Client: The target is small ribosomal subunit protein bS16 from a Bacteroidota bacterium: MPVKIRLQRHGSKKRPFYFIVVADARSPRDGKFIQKLGTYNPLTVPATIQVDRQRALDWLHKGAQPTDTVRRILSFKGVLYLKHLLRGVKLGLFDEATAMEKFTKWSTEHDAQIRKRQDEAQRNKRARRPMPGRRPERKAESGNQG

My starting design is an 80-residue minibinder: GVRRKIRRAIRRYRRRRRRIARNFRRSVRRVLRVSRRLGRSPRLTRMLILVAKINFVVNTGRARRDLQYSIRRILRRAAQ

Modelled complex:
Amino acid sequence: MPVKIRLQRHGSKKRPFYFIVVADARSPRDGKFIQKLGTYNPLTVPATIQVDRQRALDWLHKGAQPTDTVRRILSFKGVLYLKHLLRGVKLGLFDEATAMEKFTKWSTEHDAQIRKRQDEAQRNKRARRPMPGRRPERKAESGNQG
Amino acid sequence: GVRRKIRRAIRRYRRRRRRIARNFRRSVRRVLRVSRRLGRSPRLTRMLILVAKINFVVNTGRARRDLQYSIRRILRRAAQ
Repeated sequence: MPVKIRLQRHGSKKRPFYFIVVADARSPRDGKFIQKLGTYNPLTVPATIQVDRQRALDWLHKGAQPTDTVRRILSFKGVLYLKHLLRGVKLGLFDEATAMEKFTKWSTEHDAQIRKRQDEAQRNKRARRPMPGRRPERKAESGNQG
Repeated sequence: GVRRKIRRAIRRYRRRRRRIARNFRRSVRRVLRVSRRLGRSPRLTRMLILVAKINFVVNTGRARRDLQYSIRRILRRAAQ
């Protein structure tokens, strides 16, 4: 019986919020699940993701299959990188201290990139629009452009 | 003023550090308890504890960096 790691939709109709859950593949997407691993809020900039790495790794070791979207989330939060490092320790390619150093370095750089994106998003919201005239980008001008 | 805002940021940081330490201890205890109950190999148990150690180090570093950013922001605004 296959087990999936997938997003379960919560929140309201126009304000989605997701649980990251382990569930039987036959269960409805928004129905019963075995365990909650975290949350995904796509409405923040950048998106806010919380994942229990230890539990996620345990389920991956047991053969749970993440959906493509969840796989990207696990990659973004470093779960897949940590899995790779743990395999390296198991195979004797480097010791536990080295694995810890590698992951800590990755996490520090990752956090810095997230902070940079947050700062850029905040700066862009404060920037004045150009004076009325012409010369918006040739692409669509409504919605995301402003 | 500025002193009050910095004290508040430090108190939040200290609470966060205590929570991280508590969660680490709970995680290690859970790994050991579950490993004993299920008969997990010593290698698997050690690797799960390594994940808990990594999470502790990463979360502690992030908390410290978040405090540093908060203090810089407070001082920057006070200089305006």

How does it sit?

Consultant: All structures and binding changes here are computed, not measured. The binder's second helix lies across target helices. Its M47, L50, V51, I54, V57 and V58 cover a largely hydrophobic patch including the target's L57, L82, L86, M100 and F103. Farther along, binder R62 and R65 pair with target D111, and binder D66 and Y69 meet target R115.

Client: What's the likely effect of A52D/I54E/N55D/R65W?

Consultant: Likely a large loss in binding, with no reliable pose. Binder I54 lies against target M100 and F103, where a charge is plausibly costly. N55 hydrogen-bonds to target R53, R65 pairs with target D111, and A52 only grazes target Q54. No single mutation can be blamed.

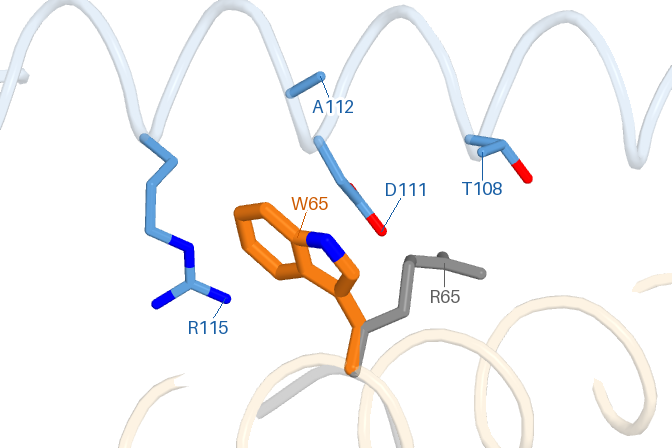
R65W laid onto the earlier pose near target T108, D111 and R115, with the old side chain gray, the new orange and target residues blue. Each close-up shows one of several predicted models, with close polar atoms joined by dashes; some don't hold up in repeat predictions, and the text doesn't count them.

Client: True or false: relative to the starting design, L50Y/V51Y would favor binding.

Consultant: False; predicted binding falls sharply, and no convincing pose emerges. Binder V51 nestles among target Q54, L57, L82 and L86, while L50 touches target L86 and E96. Two aromatic rings may be too bulky here.

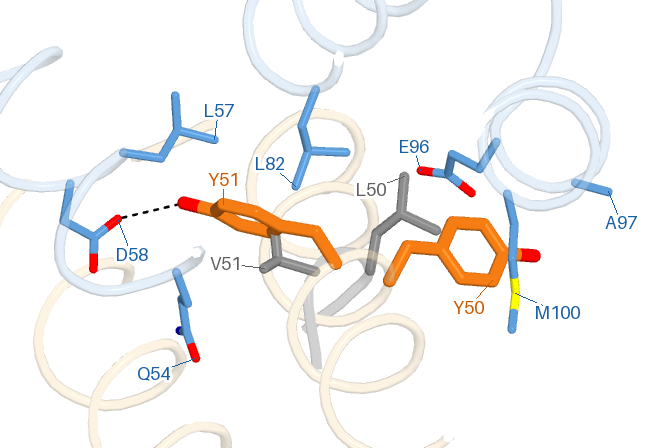
L50Y and V51Y with target Q54, L57, L82 and E96.

Client: Does the S27G/R30N/L44R/M47L variant retain less affinity than the starting design?

Consultant: No, it is predicted to hold more, and becomes the best design so far. Binder L44 has no steady contact, whereas arginine forms a salt bridge with target D58 and rests on H61. Position 47 moves from target L86 to V89. Binder positions 27 and 30 give up hydrogen bonds to target Q54, but R30's positive charge no longer sits near target R55. The new bridge may help, though the four share credit.

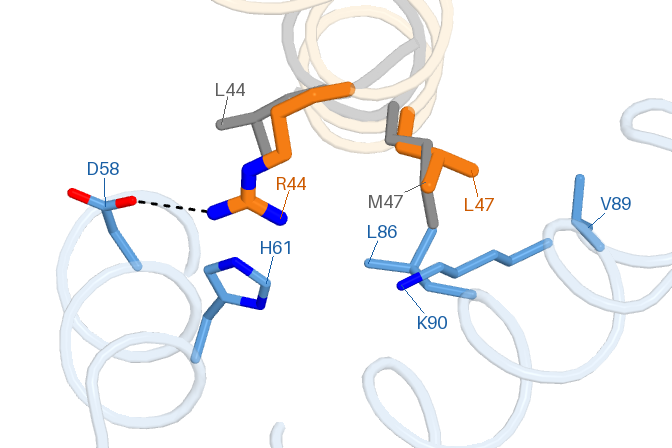
L44R and M47L with target D58, H61, L86 and V89.

Client: Give me a call on R46A/L47A/L50A/R65D: keep, cut, or indifferent?

Consultant: Cut; modelled binding is far worse, without a dependable pose. Binder R46 only brushes target E96, but the alanines at 47 and 50 remove leucines covering target V89 and L86. Aspartate at 65 would also face the like-charged target D111.

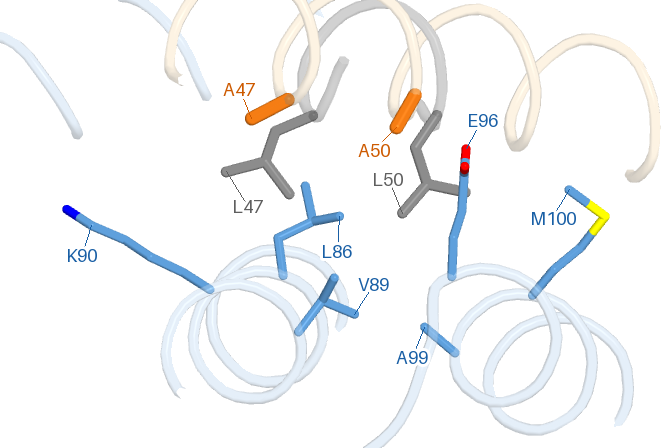
L47A and L50A with target L86, V89 and E96.

Client: Is it true that L50K/R65N/D66Q/Y69E would leave binding unaffected?

Consultant: No, it is expected to drop steeply, and the pose is uncertain. These mutations replace a leucine on target L86, the partners in salt bridges to target D111 and R115, and a ring resting on R115. Their separate costs are unknown.

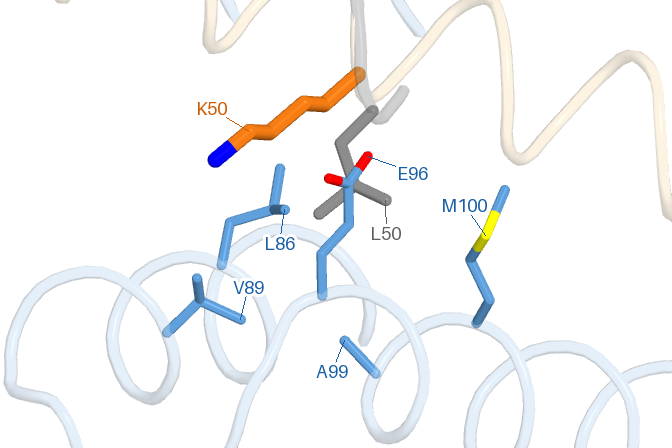
L50K with target L86, V89, E96 and M100.

Client: What's the likely effect of R65L/Y69I?

Consultant: Likely a loss in binding. Isoleucine at binder 69 still lies on target R115, as tyrosine does. Leucine at 65 only skims R115, giving up arginine's contact with target T108 and bridge to D111, which seems the likelier cause.

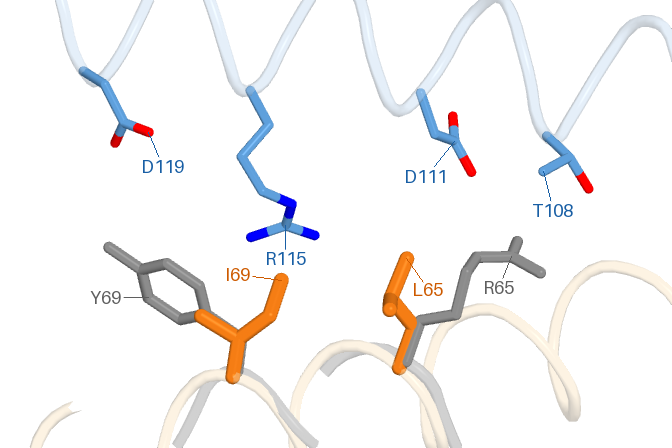
R65L and Y69I with target T108, D111 and R115.

Client: True or false: relative to the best design so far, L38E/L48M would favor binding.

Consultant: True, by prediction, and both mutations carry forward. Position 38, on the binder's first helix, goes from no steady contact to a salt bridge with target K62. Position 48 trades a backbone hydrogen bond to target Q54 for packing against it. Either or both could account for the gain.

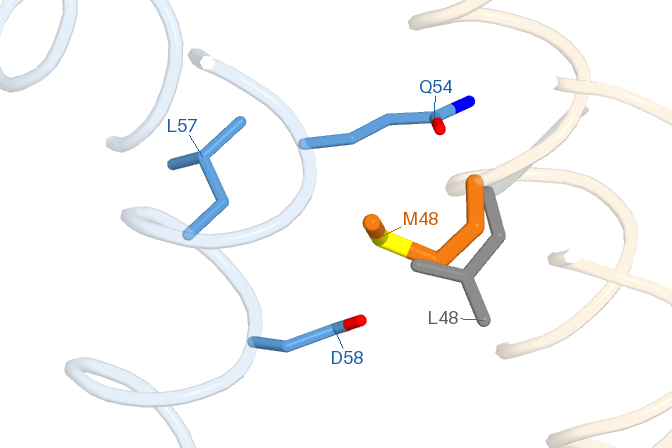
L48M with target Q54, L57 and D58.

Client: Does the V57E/D66P variant retain less affinity than the best design so far?

Consultant: Yes, it is predicted to retain less. Binder 57 still touches target M100, but proline at 66 loses the bridge to target R115 and may bend the helix. The pose shifts, and binder R62, R65 and Y69 lose packing against target D111, T108 and R115, respectively.

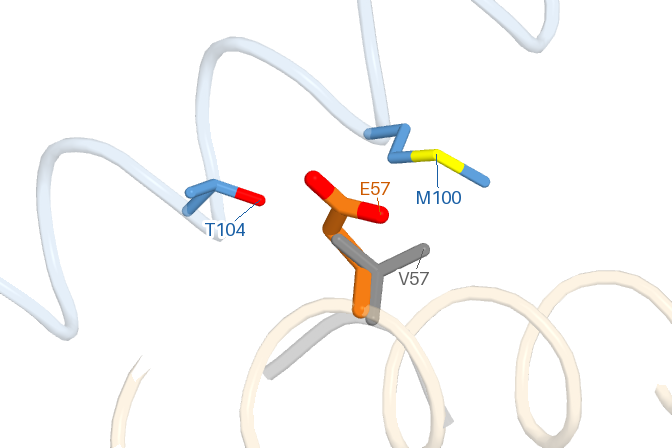
V57E with target M100 and T104.

Client: Give me a call on R46M/A52L/N55F/R73H: keep, cut, or indifferent?

Consultant: Cut; computed binding worsens greatly, in a different pose. Binder 55 leaves its hydrogen bond with target R53 to lie on L86, E96 and A99, while 52 moves from target Q54 to M100. Neither 46 nor 73 holds a steady contact. The new hydrophobic contacts apparently don't make up for the original arrangement.

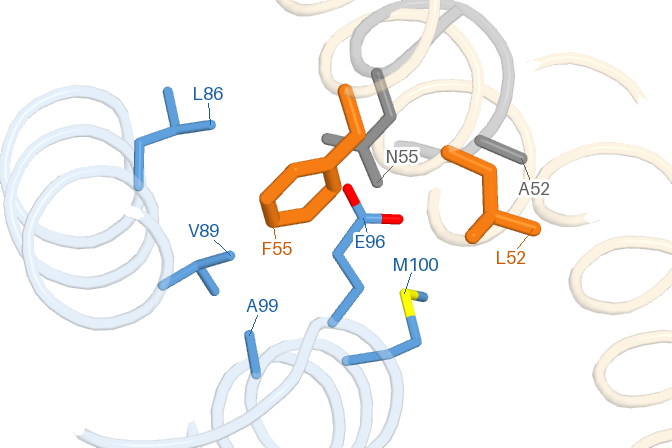
A52L and N55F near target L86, E96, A99 and M100, with the old binder laid onto the new pose.

Client: Is it true that V58T/Y69L would leave binding unaffected?

Consultant: Yes, essentially unaffected in the prediction, so the best design so far stands. Threonine, shaped much like valine, keeps binder 58 against target F103 and S107. Leucine at 69 still rests on target R115, suggesting that a ring is unnecessary.

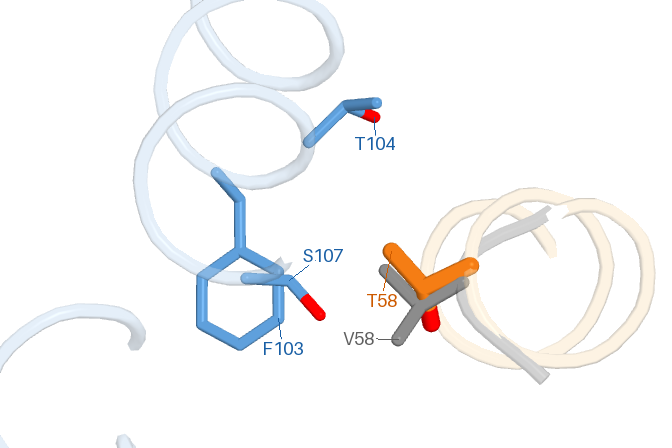
V58T with target F103, T104 and S107.

Client: What's the likely effect of E38D/V51L/I54V/V57I?

Consultant: Likely a large loss in binding, with no trustworthy pose. Each swap adds or removes just one carbon. But binder 51, 54 and 57 cover the target's hydrophobic patch, where fit may be tight, and a shorter acid at 38 might miss target K62.

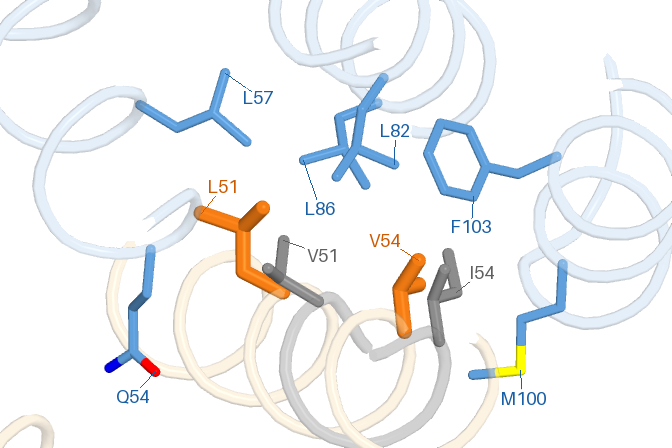
V51L and I54V with target L57, L82, L86, M100 and F103.

Client: True or false: relative to the best design so far, V58L/R62K/D66R/R73K would favor binding.

Consultant: False; it would strongly disfavor predicted binding. Binder 58 keeps its contacts, and 73 has no steady ones either way. Lysine at 62 keeps the charge yet loses arginine's hydrogen bond to target S107 and bridge to D111. Reversing the charge at 66 breaks the pairing with target R115, and binder N55 also lets go of target R53.

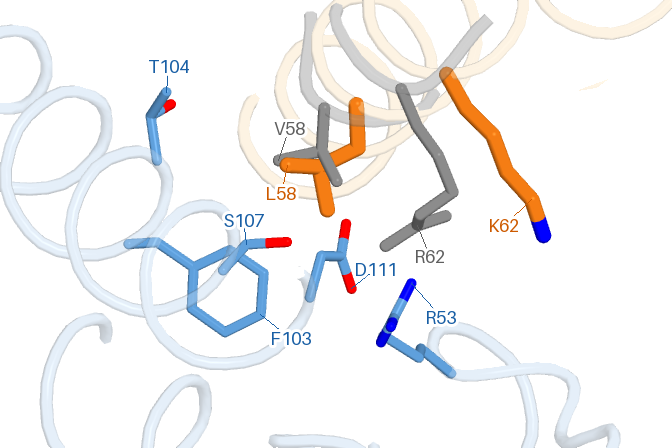
V58L and R62K with target R53, F103, S107 and D111.

Client: Does the V31L/R44N/R62N/R77N variant retain less affinity than the best design so far?

Consultant: Yes, it is expected to retain less. The short, neutral asparagines at binder 44 and 62 lose the bridges to target D58 and D111. Leucine at 31 makes fuller contact with target Q54, apparently too little to compensate, and 77 stays off the interface.

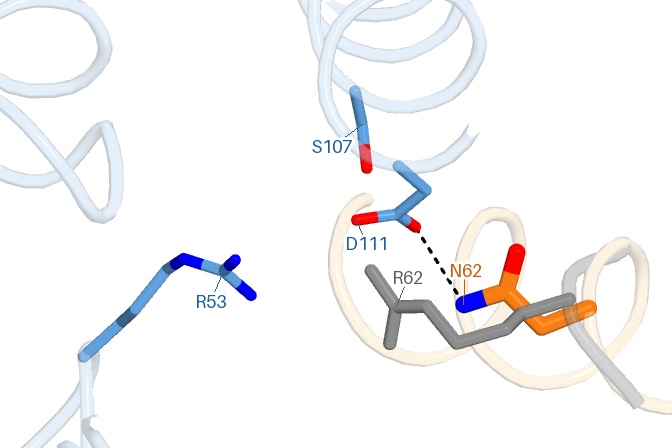
R62N with target R53, S107 and D111.

Client: Give me a call on R44F/N55E/V58P/R65N: keep, cut, or indifferent?

Consultant: Cut; predicted binding is much worse. Glutamate at binder 55 gains a bridge to target R53, but 44 loses its bridge to target D58 while staying on H61, and 65 loses target T108 and D111. Proline at 58 leaves target F103 and may distort the helix, as binder V57 also comes off target M100.

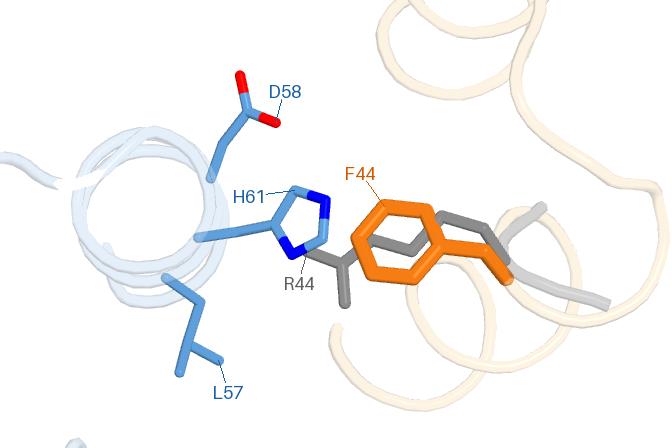
R44F with target L57, D58 and H61.

Client: Is it true that R43E/M48H/V58L/Y69D would leave binding unaffected?

Consultant: No, modelled binding drops. Histidine at binder 48 hydrogen-bonds to target Q54, leucine at 58 adds target T104, and 43 still only grazes target K90. However, aspartate at 69 leaves target R115, binder N55 loses its hydrogen bond, and binder R62 and R65 lose packing. Those losses may outweigh the additions.

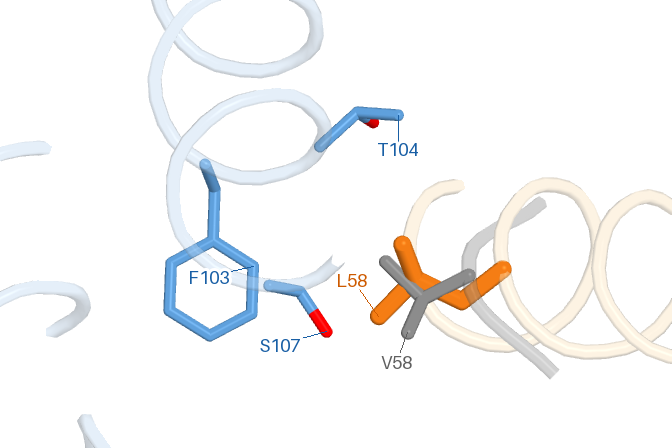
V58L with target F103, T104 and S107.

Client: What's the likely effect of E38Q/R43A/L50K/R62E?

Consultant: Likely a loss in binding, with a different pose. Binder 38 loses its bridge to target K62, and 43 moves from brushing target K90 to brushing E96. Lysine at 50 leaves target L86 and pairs with E96, while glutamate at 62 swaps target D111 for R53 and K77. New salt bridges alone don't ensure a better prediction.

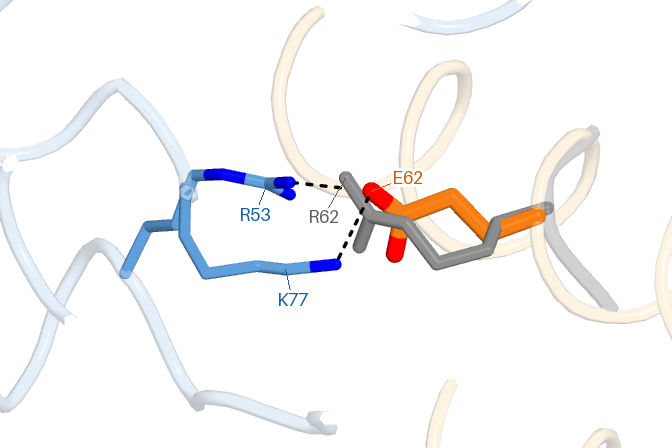
R62E near target R53 and K77, with the old binder laid onto the new pose.

Client: True or false: relative to the best design so far, R43Y/R44K would favor binding.

Consultant: False; it is predicted to disfavor binding. Binder 43 goes from grazing target K90 to lying on it and hydrogen-bonding to the backbone of V89 and K90. But lysine at 44 loses the bridge to target D58 and scarcely reaches H61. Arginine's longer reach and broad, flat tip may matter as well as its charge.

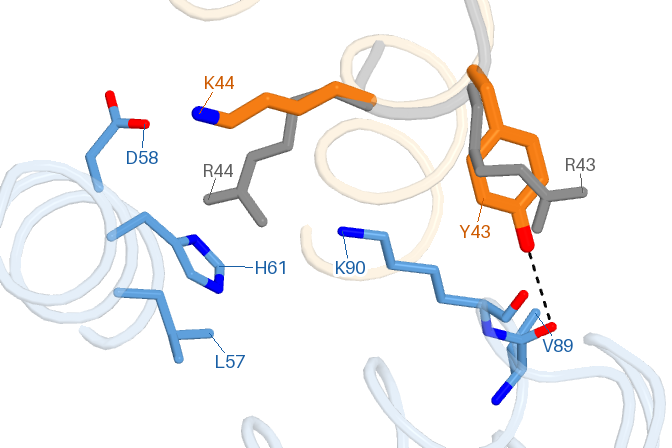
R43Y and R44K with target D58, H61, V89 and K90.

Client: Which design comes out best overall?

Consultant: The one carrying S27G/R30N/L38E/L44R/M47L/L48M, which has a confidently modelled interface and better predicted binding than the start: GVRRKIRRAIRRYRRRRRRIARNFRRGVRNVLRVSRREGRSPRRTRLMILVAKINFVVNTGRARRDLQYSIRRILRRAAQ

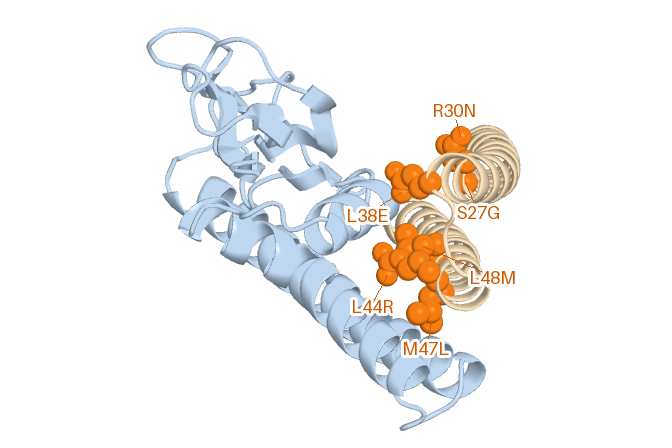
The final complex, with the target pale blue, the binder pale orange and side chains that differ from the start as orange spheres.

Client: So what does this target want from a binder?

Consultant: The predictions favor a helix with closely fitted aliphatic side chains: binder L47, L50, V51, I54, V57 and V58 over target L57, L82, L86, V89, M100 and F103. Around that core, they favor arginine at binder 44 for target D58 and at 62 and 65 for target D111, acids at 38 and 66 for target K62 and R115, and asparagine at 55 for target R53. The best design also rests binder M48 on target Q54. Threonine at 58 and leucine at 69 appear tolerated together.

They disfavor resizing the core side chains or adding charge there, putting proline in the contact helix, and replacing the bridging arginines, even with lysine. Since every step combines mutations, these preferences for individual positions remain inferences.